# Fitting a nanobody to a Knr4/Smi1-like protein

How do you grip a surface where tryptophans lie among acidic side chains and a few arginines? Burying the rings is favorable, but each charge stripped of water needs a partner. That is the problem posed by this site on a bacterial Knr4/Smi1-like domain-containing protein.

The target: MKNILLQQLENALPEGMQIPDELHQLYQWIEDNGYYEDRDGVRYGYLYPWDKLEESWTDDEREGGTIITFNVDEESYRNELLEIQYKQHAEKIKRRLLVFARSGADGSECALWLDDEGRTQIVHIGSGSGSMMTCILVKNALDFLRLLAIGYDEICWDEDYPLPPNSDKNEMFVHPNTQYQEWVQNTFHTTIPAIGLEVVTPHSMDDEATDDPFLNWFYEMTDE

The starting nanobody: QVQLVESGGGVVQAGGSLRLSCAASGSNFKIIRMAWYRQAPGNVRRLVAAINAKTGSANYEDSVRGRFTISRDNAENTVSLQMNSLKPEDTAIYYCNVKFIDGDIPLPVMSWGQGTQVTVSS

Predicted starting complex, target first:
């Protein structure tokens, strides 16, 4: 059976970029469970059925754990967004960066990034209007899947990472995605971290020069 | 699709008060969270206060806690920010923000108002 989420990502890869094996397995798991919606020729993938998540959403709580939306838009639209955001750097960005997920309602994103050593990294790009977190998100793809299993509402909010999910009693309670958690643990013989700081060393686009190679590259791509 | 209309900004002397208001309108949407952000000159946009659209639970940035009050009107889909004991450091463009589910888009979305200037003079 063809995996349309995976095909969308494969068709958009720049030369030299590879899809990490664990992300490939995640996309297979999403498609095997039918956790996707199709709109205007684009497939959007989820960790939980979207219709049930929306139905569960009340004043006090919702099901489904972390909301993250996996998609790759049509090439012409992606190119338009790159030109708007990165201007003269758009072609350099296109060769080394591929956005594959929306990490927050604020417009924050996860992307595959080809680093200076030719390795494929998973990075986060804050929206700049909400989340500022911009960095190599995780050391490896398994830790990306583990981060998604912790159960934060959205992963774009690095200020949440020192504490477990649902630590702010003034916010809606998000029930963990136990099916996804169990799949990660069983498939990869691993455990789910208690907090985001176990797998993420966050950096903000506000930070001064840092050790994070992606943030330093991002400054170069957004500098005049 | 959600449209936001902000009002209530202006110029006020230190120690004074202002009330900002933001009305959300549109069709086929379910609001989850309403918030106010602000952006001072040369700075990035920062959260000031947020309110859960259904429970009315609120949170605040530390520098405004006890001085600002966020509230909502369920019948009008309106969020307000009562700003008391204003300081020159509160000078900024204030933006209304709404997080919602649009029935036509299968993901949560945020919308922003155009911004309203608040200027606090000494």
């Amino acid at each position: 059976m063809k995996n349309i989420l995976l095909q969308q990502l494969e068709n958009a890869l720049p030369e030299g970029m590879q899809i990490p094996d664990e992300l490939h397995q995640l996309y297979q798991w999403i498609e095997d469970n039918g956790y996707y919606e199709d709109r205007d020729g684009v497939r959007y993938g989820y960790l939980y059925p979207w219709d049930k998540l929306e139905e569960s959403w009340t004043d006090d709580e919702r099901e489904g754990g972390t909301i993250i939306t996996f998609n790759v838009d049509e090439e012409s639209y992606r190119n338009e967004l790159l030109e708007i955001q990165y201007k003269q750097h758009a072609e350099k960005i296109k060769r080394r960066l591929l956005v594959f997920a929306r990490s927050g309602a604020d417009g924050s994103e996860c992307a595959l990034w080809l680093d200076d050593e030719g390795r494929t990294q998973i990075v986060h790009i804050g929206s700049g209007s909400g989340s500022m977190m911009t960095c190599i998100l995780v050391k490896n793809a398994l830790d990306f899947l583990r981060l998604l299993a912790i159960g934060y509402d959205e992963i774009c909010w690095d200020e949440d990472y020192p504490l477990p999910p649902n630590s702010d009693k003034n916010e809606m309670f998000v029930h963990p995605n136990t099916q996804y958690q169990e799949w990660v643990q069983n498939t990869f013989h691993t455990t789910i971290p208690a907090i985001g700081l176990e797998v993420v060393t966050p950096h903000s686009m506000d930070d001064e020069a840092t050790d994070d190679p992606f943030l330093n590259w991002f400054y170069e791509m957004t500098d005049e | 699709q959600v449209q936001l209309v902000e009002s209530g900004g202006g110029v006020v002397q230190a120690g004074g008060s202002l009330r900002l208001s933001c009305a959300a309108s549109g069709s086929n949407f379910k609001i989850i969270r309403m918030a106010w952000y602000r952006q001072a000159p040369g700075n990035v946009r920062r959260l000031v206060a947020a309110i859960n659209a259904k429970t009315g639970s609120a949170n605040y940035e530390d520098s405004v806690r006890g001085r600002f009050t966020i509230s909502r009107d369920n019948a009008e889909n309106t969020v307000s920010l009562q700003m008391n004991s204003l300081k020159p450091e509160d000078t900024a463009i204030y933006y209304c923000n709404v997080k919602f589910i649009d029935g036509d888009i299968p993901l949560p979305v945020m919308s922003w108002g155009q911004g309203t200037q608040v200027t606090v003079s000494s």

Every structure and binding outcome here is computed, and none is measured. Numbering runs sequentially along each chain, not by an antibody scheme. Each trial makes one or more swaps in the incumbent, the best nanobody so far.

## The CDR3 loop

The starting nanobody cannot be placed reliably on the target, so its contacts are unknown. Do K99R and I105V, both in CDR3, give the target a stronger partner? No, a weaker one is predicted. The placement stays uncertain, leaving no contacts to explain why.

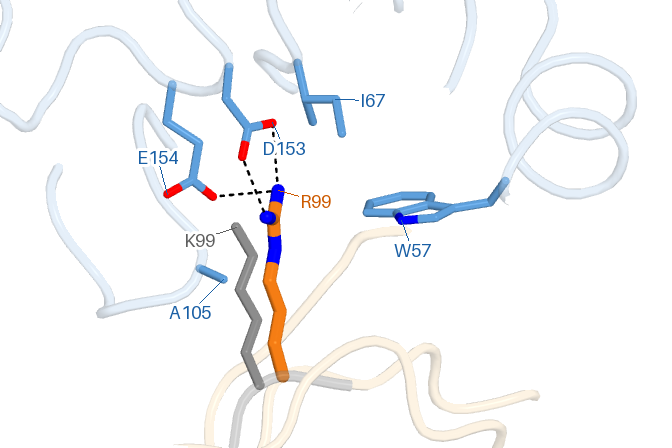
K99R is shown with target Trp57, Asp153 and Glu154, with the old side chain gray, the new one orange and target residues blue. Throughout, dashed lines are the polar contacts of just the one model drawn; the description keeps to bonds found in a majority of the models.

Consider M110E, which puts a charge in place of a nonpolar CDR3 side chain: better binder, worse binder, or equivalent? A worse binder, by prediction, again with no trustworthy structure to interpret.

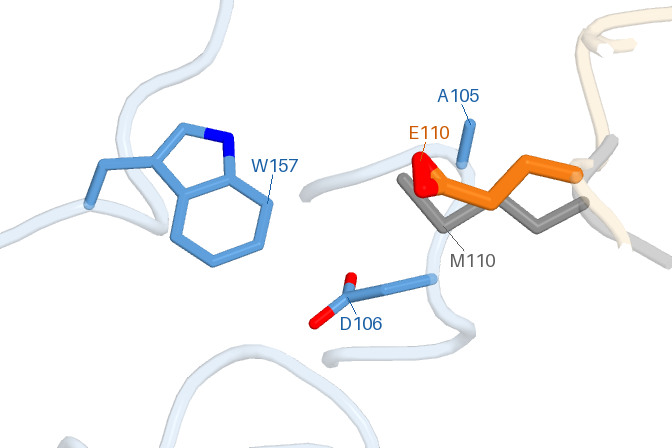
M110E is shown with target Ala105, Asp106 and Trp157.

What affinity change is expected from L107I, which moves a branch point in the same loop? A decrease. The binding geometry remains unsettled, and the starting design is still the incumbent.

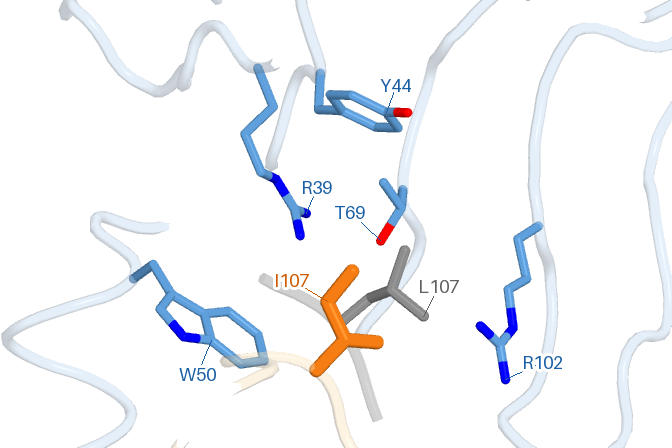
L107I is shown with target Tyr44, Thr69 and Arg102.

## Around the target's tryptophans

If T55S in CDR2 and I101L in CDR3 are made together, does binding suffer? No, predicted binding improves, and this design becomes the incumbent. A credible complex now emerges. Binder Ser55 rests against target Asp59 and makes a backbone hydrogen bond to it, while binder Leu101 nestles against target Trp50, Glu54 and Trp57. Leucine plausibly suits those rings, although either swap could account for the gain.

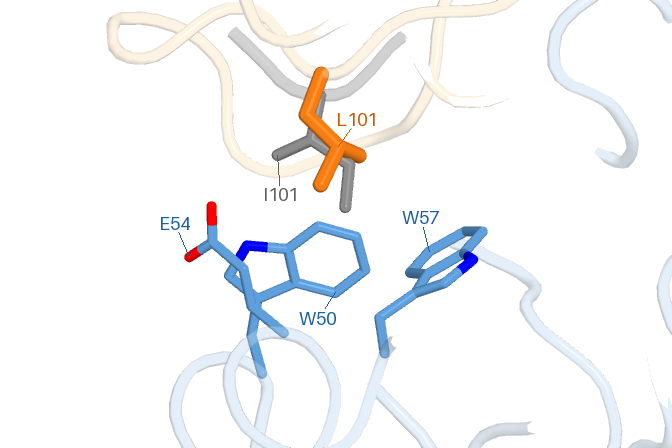
I101L is shown with target Trp50, Glu54 and Trp57.

Is the interaction likely to be reinforced by L101V, which shortens the side chain touching those three target residues? No, it is predicted to be badly undermined, and the nanobody loses its defined placement. Valine, like the original isoleucine, branches next to the backbone, so leucine's shape may be what fits.

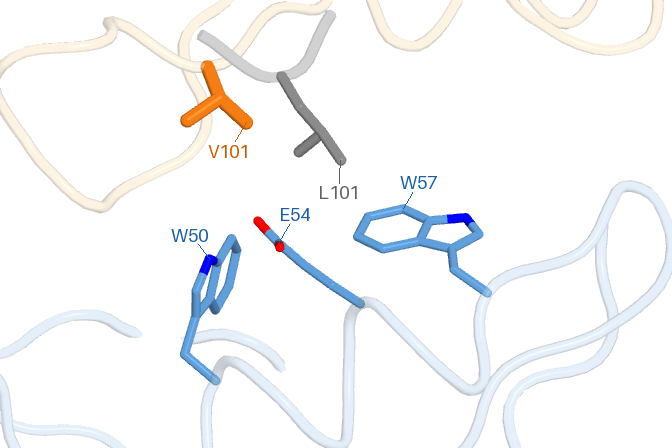
L101V is shown with target Trp50, Glu54 and Trp57.

Is binding lost with L101R, which offers the same rings and glutamate a positive charge? Yes, predicted binding declines sharply, and no reliable complex remains. Arginine can stack on tryptophan and pair with glutamate, but this spot seems to prefer a compact nonpolar group.

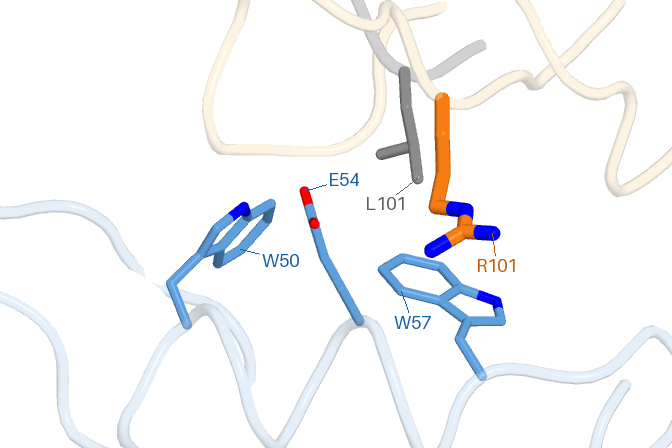
L101R is shown with target Trp50, Glu54 and Trp57.

Binder Ile32, in CDR1, leans on target Trp57, while binder Gly103 grazes target Arg39. Do I32E and G103D make a stronger partner? No, a far weaker one is predicted, with no dependable placement. Adding acids near an acidic surface may be costly, as may losing the nonpolar contact, but the two swaps cannot be judged separately.

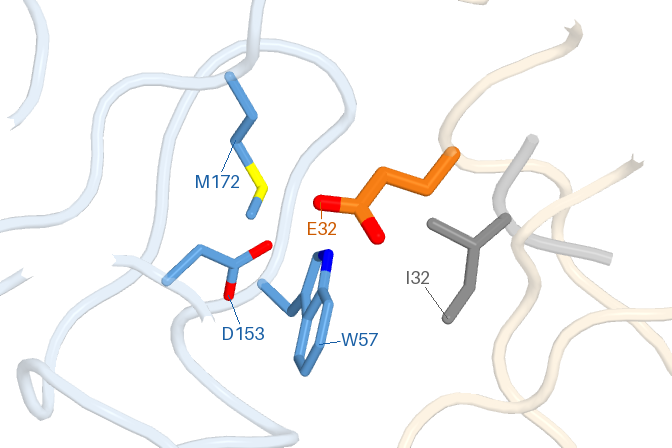
I32E is shown with target Trp57, Asp153 and Met172.

## CDR2 and target Asp59

Binder Lys54 lies against target Asp59. Does removing its side chain with K54G make a better binder, a worse one, or an equivalent one? A far better binder is predicted, and it becomes the incumbent.

Gly54 itself only brushes that aspartate. Elsewhere, binder Lys30 gains a hydrogen bond to the backbone of target Trp57, and target Asp206 gains packing from binder Val44 and a salt bridge from binder Arg46. Binder Asn52 and Ser55 stop packing against target Asp59, and binder Arg45 loses its hydrogen bond to target Ser129. Glycine's small size and flexibility may let the nanobody settle differently.

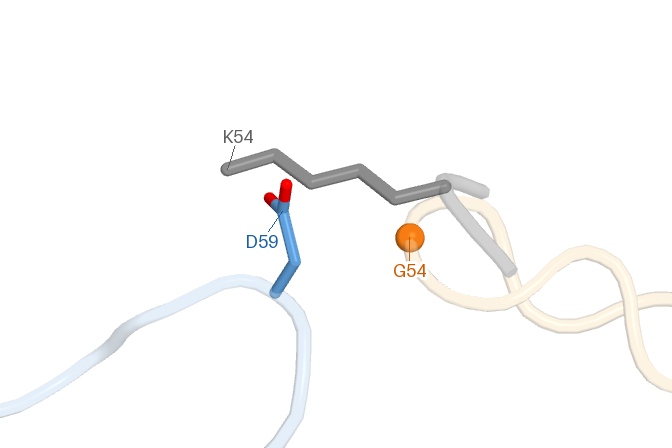
K54G is shown with target Asp59, the old binder laid onto the new pose.

## The far end of CDR3 and the edge of CDR2

Binder Leu107 touches target Arg102, and binder Pro108 meets target Trp50, Trp57 and Ile67. Binder Met110 lies against target Ala105, Asp106 and Trp157, its backbone hydrogen-bonded to the alanine's. What affinity change is expected from L107I, P108L and M110E together? A decrease.

The nanobody shifts, and its Ile107 adds contact with target Thr69. Its Leu108 touches target Trp57 and Ala105 and makes a backbone hydrogen bond to target Arg102, while its Glu110 keeps only the alanine contacts. With so much moving, the cause is unclear.

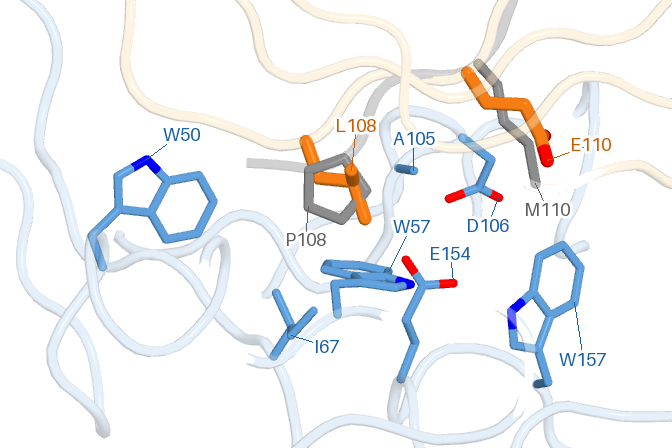
P108L and M110E are shown with target Trp50, Trp57, Ala105 and Trp157.

If M110E alone replaces that methionine, does binding suffer? Yes, predicted binding suffers greatly. The backbone hydrogen bond survives, but contact with target Trp157 goes, as does a salt bridge between binder Arg33 and target Glu171. New packing by binder Pro106 and Leu107 does not compensate. Glutamate probably covers the tryptophan poorly and is repelled by target Asp106.

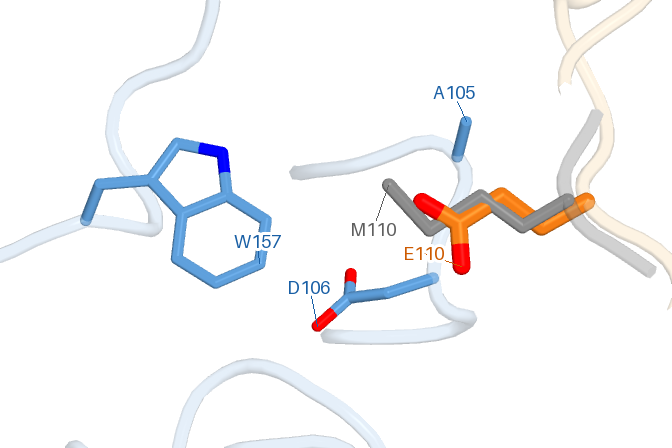
M110E is shown with target Ala105, Asp106 and Trp157.

Binder Asn59, in CDR2, hydrogen-bonds to target Glu171. Binder Ile105 skims target Arg39 and Trp50, and binder Leu107 still meets target Arg102. Is the interaction likely to be reinforced by N59D, I105F and L107V? No, it is predicted to be undermined. The new aspartate faces like charges on target Asp168 and Glu171, the phenylalanine scarcely reaches target Arg39, and the valine trades target Arg102 for Thr69. Repulsion is a plausible cause, though it is not tested alone.

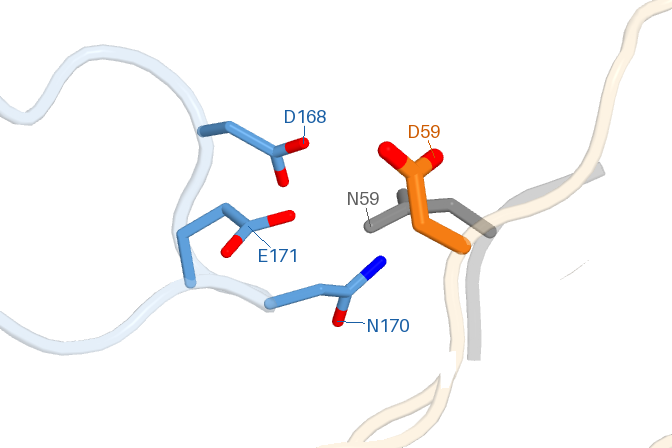
N59D is shown with target Asp168, Asn170 and Glu171.

## The middle of CDR3

In the incumbent, Gly103 has no lasting contact, Ile105 skims target Arg39 and Trp50, and Pro108 sits against target Trp50, Trp57 and Ile67. Is binding lost with G103R, I105P and P108L? No, a gain is predicted, and all three swaps pass into the new incumbent.

Binder Arg103 forms a salt bridge with target Glu54 and a backbone hydrogen bond to target Arg39. Binder Pro105 rests on target Arg39 and Tyr44, and binder Leu108 on target Trp57, Ile67 and Ala105. CDR2 also gains backbone hydrogen bonds to target Asp59, while binder Lys30 and Val44 lose contacts. Charge pairing and a better-fitting loop may both contribute, but no single swap can claim the credit.

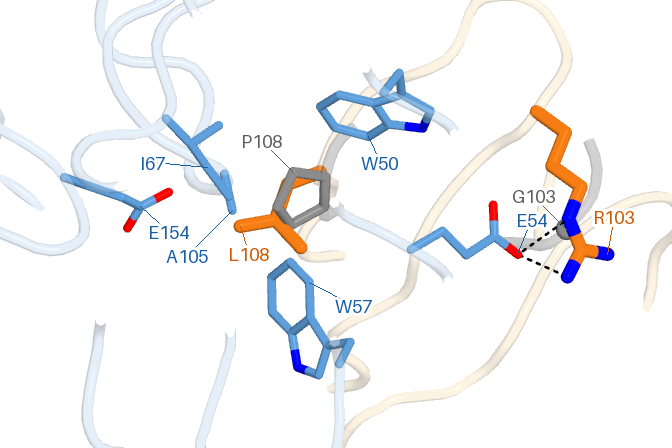
P108L and G103R are shown with target Glu54, Trp57, Ile67 and Ala105.

Binder Ile32 and Leu108 both touch target Trp57, with the leucine also reaching target Ile67 and Ala105. Do I32M and L108F give the target a stronger partner? No, a weaker one is predicted. Both positions keep their neighbors, the phenylalanine adds target Glu154, and new salt bridges appear elsewhere, although binder Pro106 loses its backbone hydrogen bond to target Tyr46. These contacts do not clearly explain the decline.

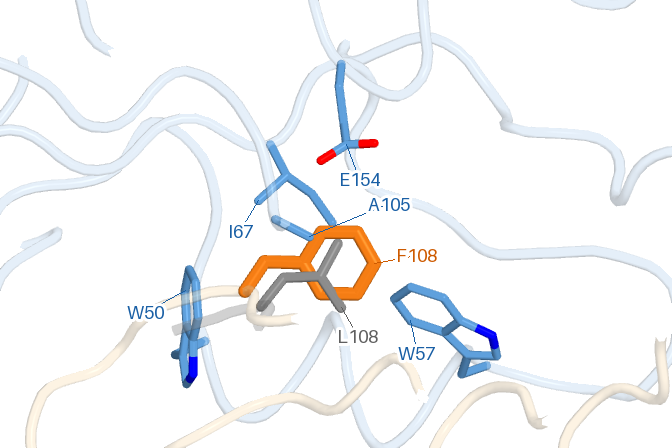
L108F is shown with target Trp57, Ile67, Ala105 and Glu154.

R103Y replaces the arginine paired with target Glu54, and L108I reshapes the leucine beside target Trp57. Is the combination a better binder, a worse one, or equivalent? A worse one, by prediction. The tyrosine keeps the backbone bond to target Arg39 and hydrogen-bonds to the glutamate, while the isoleucine adds target Trp50. Losing the salt bridge may be responsible, but so may the altered branching.

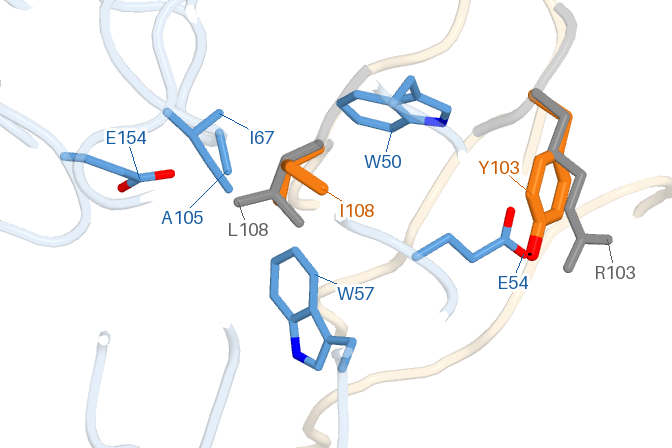
L108I and R103Y are shown with target Trp50, Glu54, Trp57 and Ile67.

## The whole interface

The best design carries K54G, T55S, I101L, G103R, I105P and P108L. It is predicted to bind far better than the start, with moderate confidence in the modelled interface.

Its sequence: QVQLVESGGGVVQAGGSLRLSCAASGSNFKIIRMAWYRQAPGNVRRLVAAINAGSGSANYEDSVRGRFTISRDNAENTVSLQMNSLKPEDTAIYYCNVKFLDRDPPLLVMSWGQGTQVTVSS

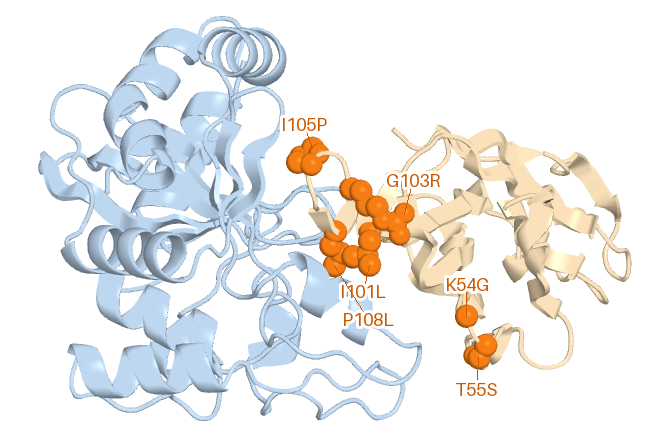
The final complex shows the target in pale blue and the binder in pale orange, with side chains that differ from the start as orange spheres.

The predictions favor nonpolar cover for the target's Trp50 and Trp57 region, supplied by binder Ile32, Leu101 and Leu108, with the clearest evidence for leucine at 101. They also favor methionine at binder position 110, beside target Ala105, and glycine at 54, where CDR2 meets target Asp59 through its backbone and Ser55.

Around this core, binder Arg103 and Asp104 pair with target Glu54 and Arg39 respectively, while binder Pro105, Pro106 and Leu107 add packing, though their individual contributions are less certain. The predictions argue against valine or arginine at binder position 101 and glutamate at 110. More tentatively, they disfavor other new acids facing this acidic surface, and replacements for the binder's leucines at 107 and 108.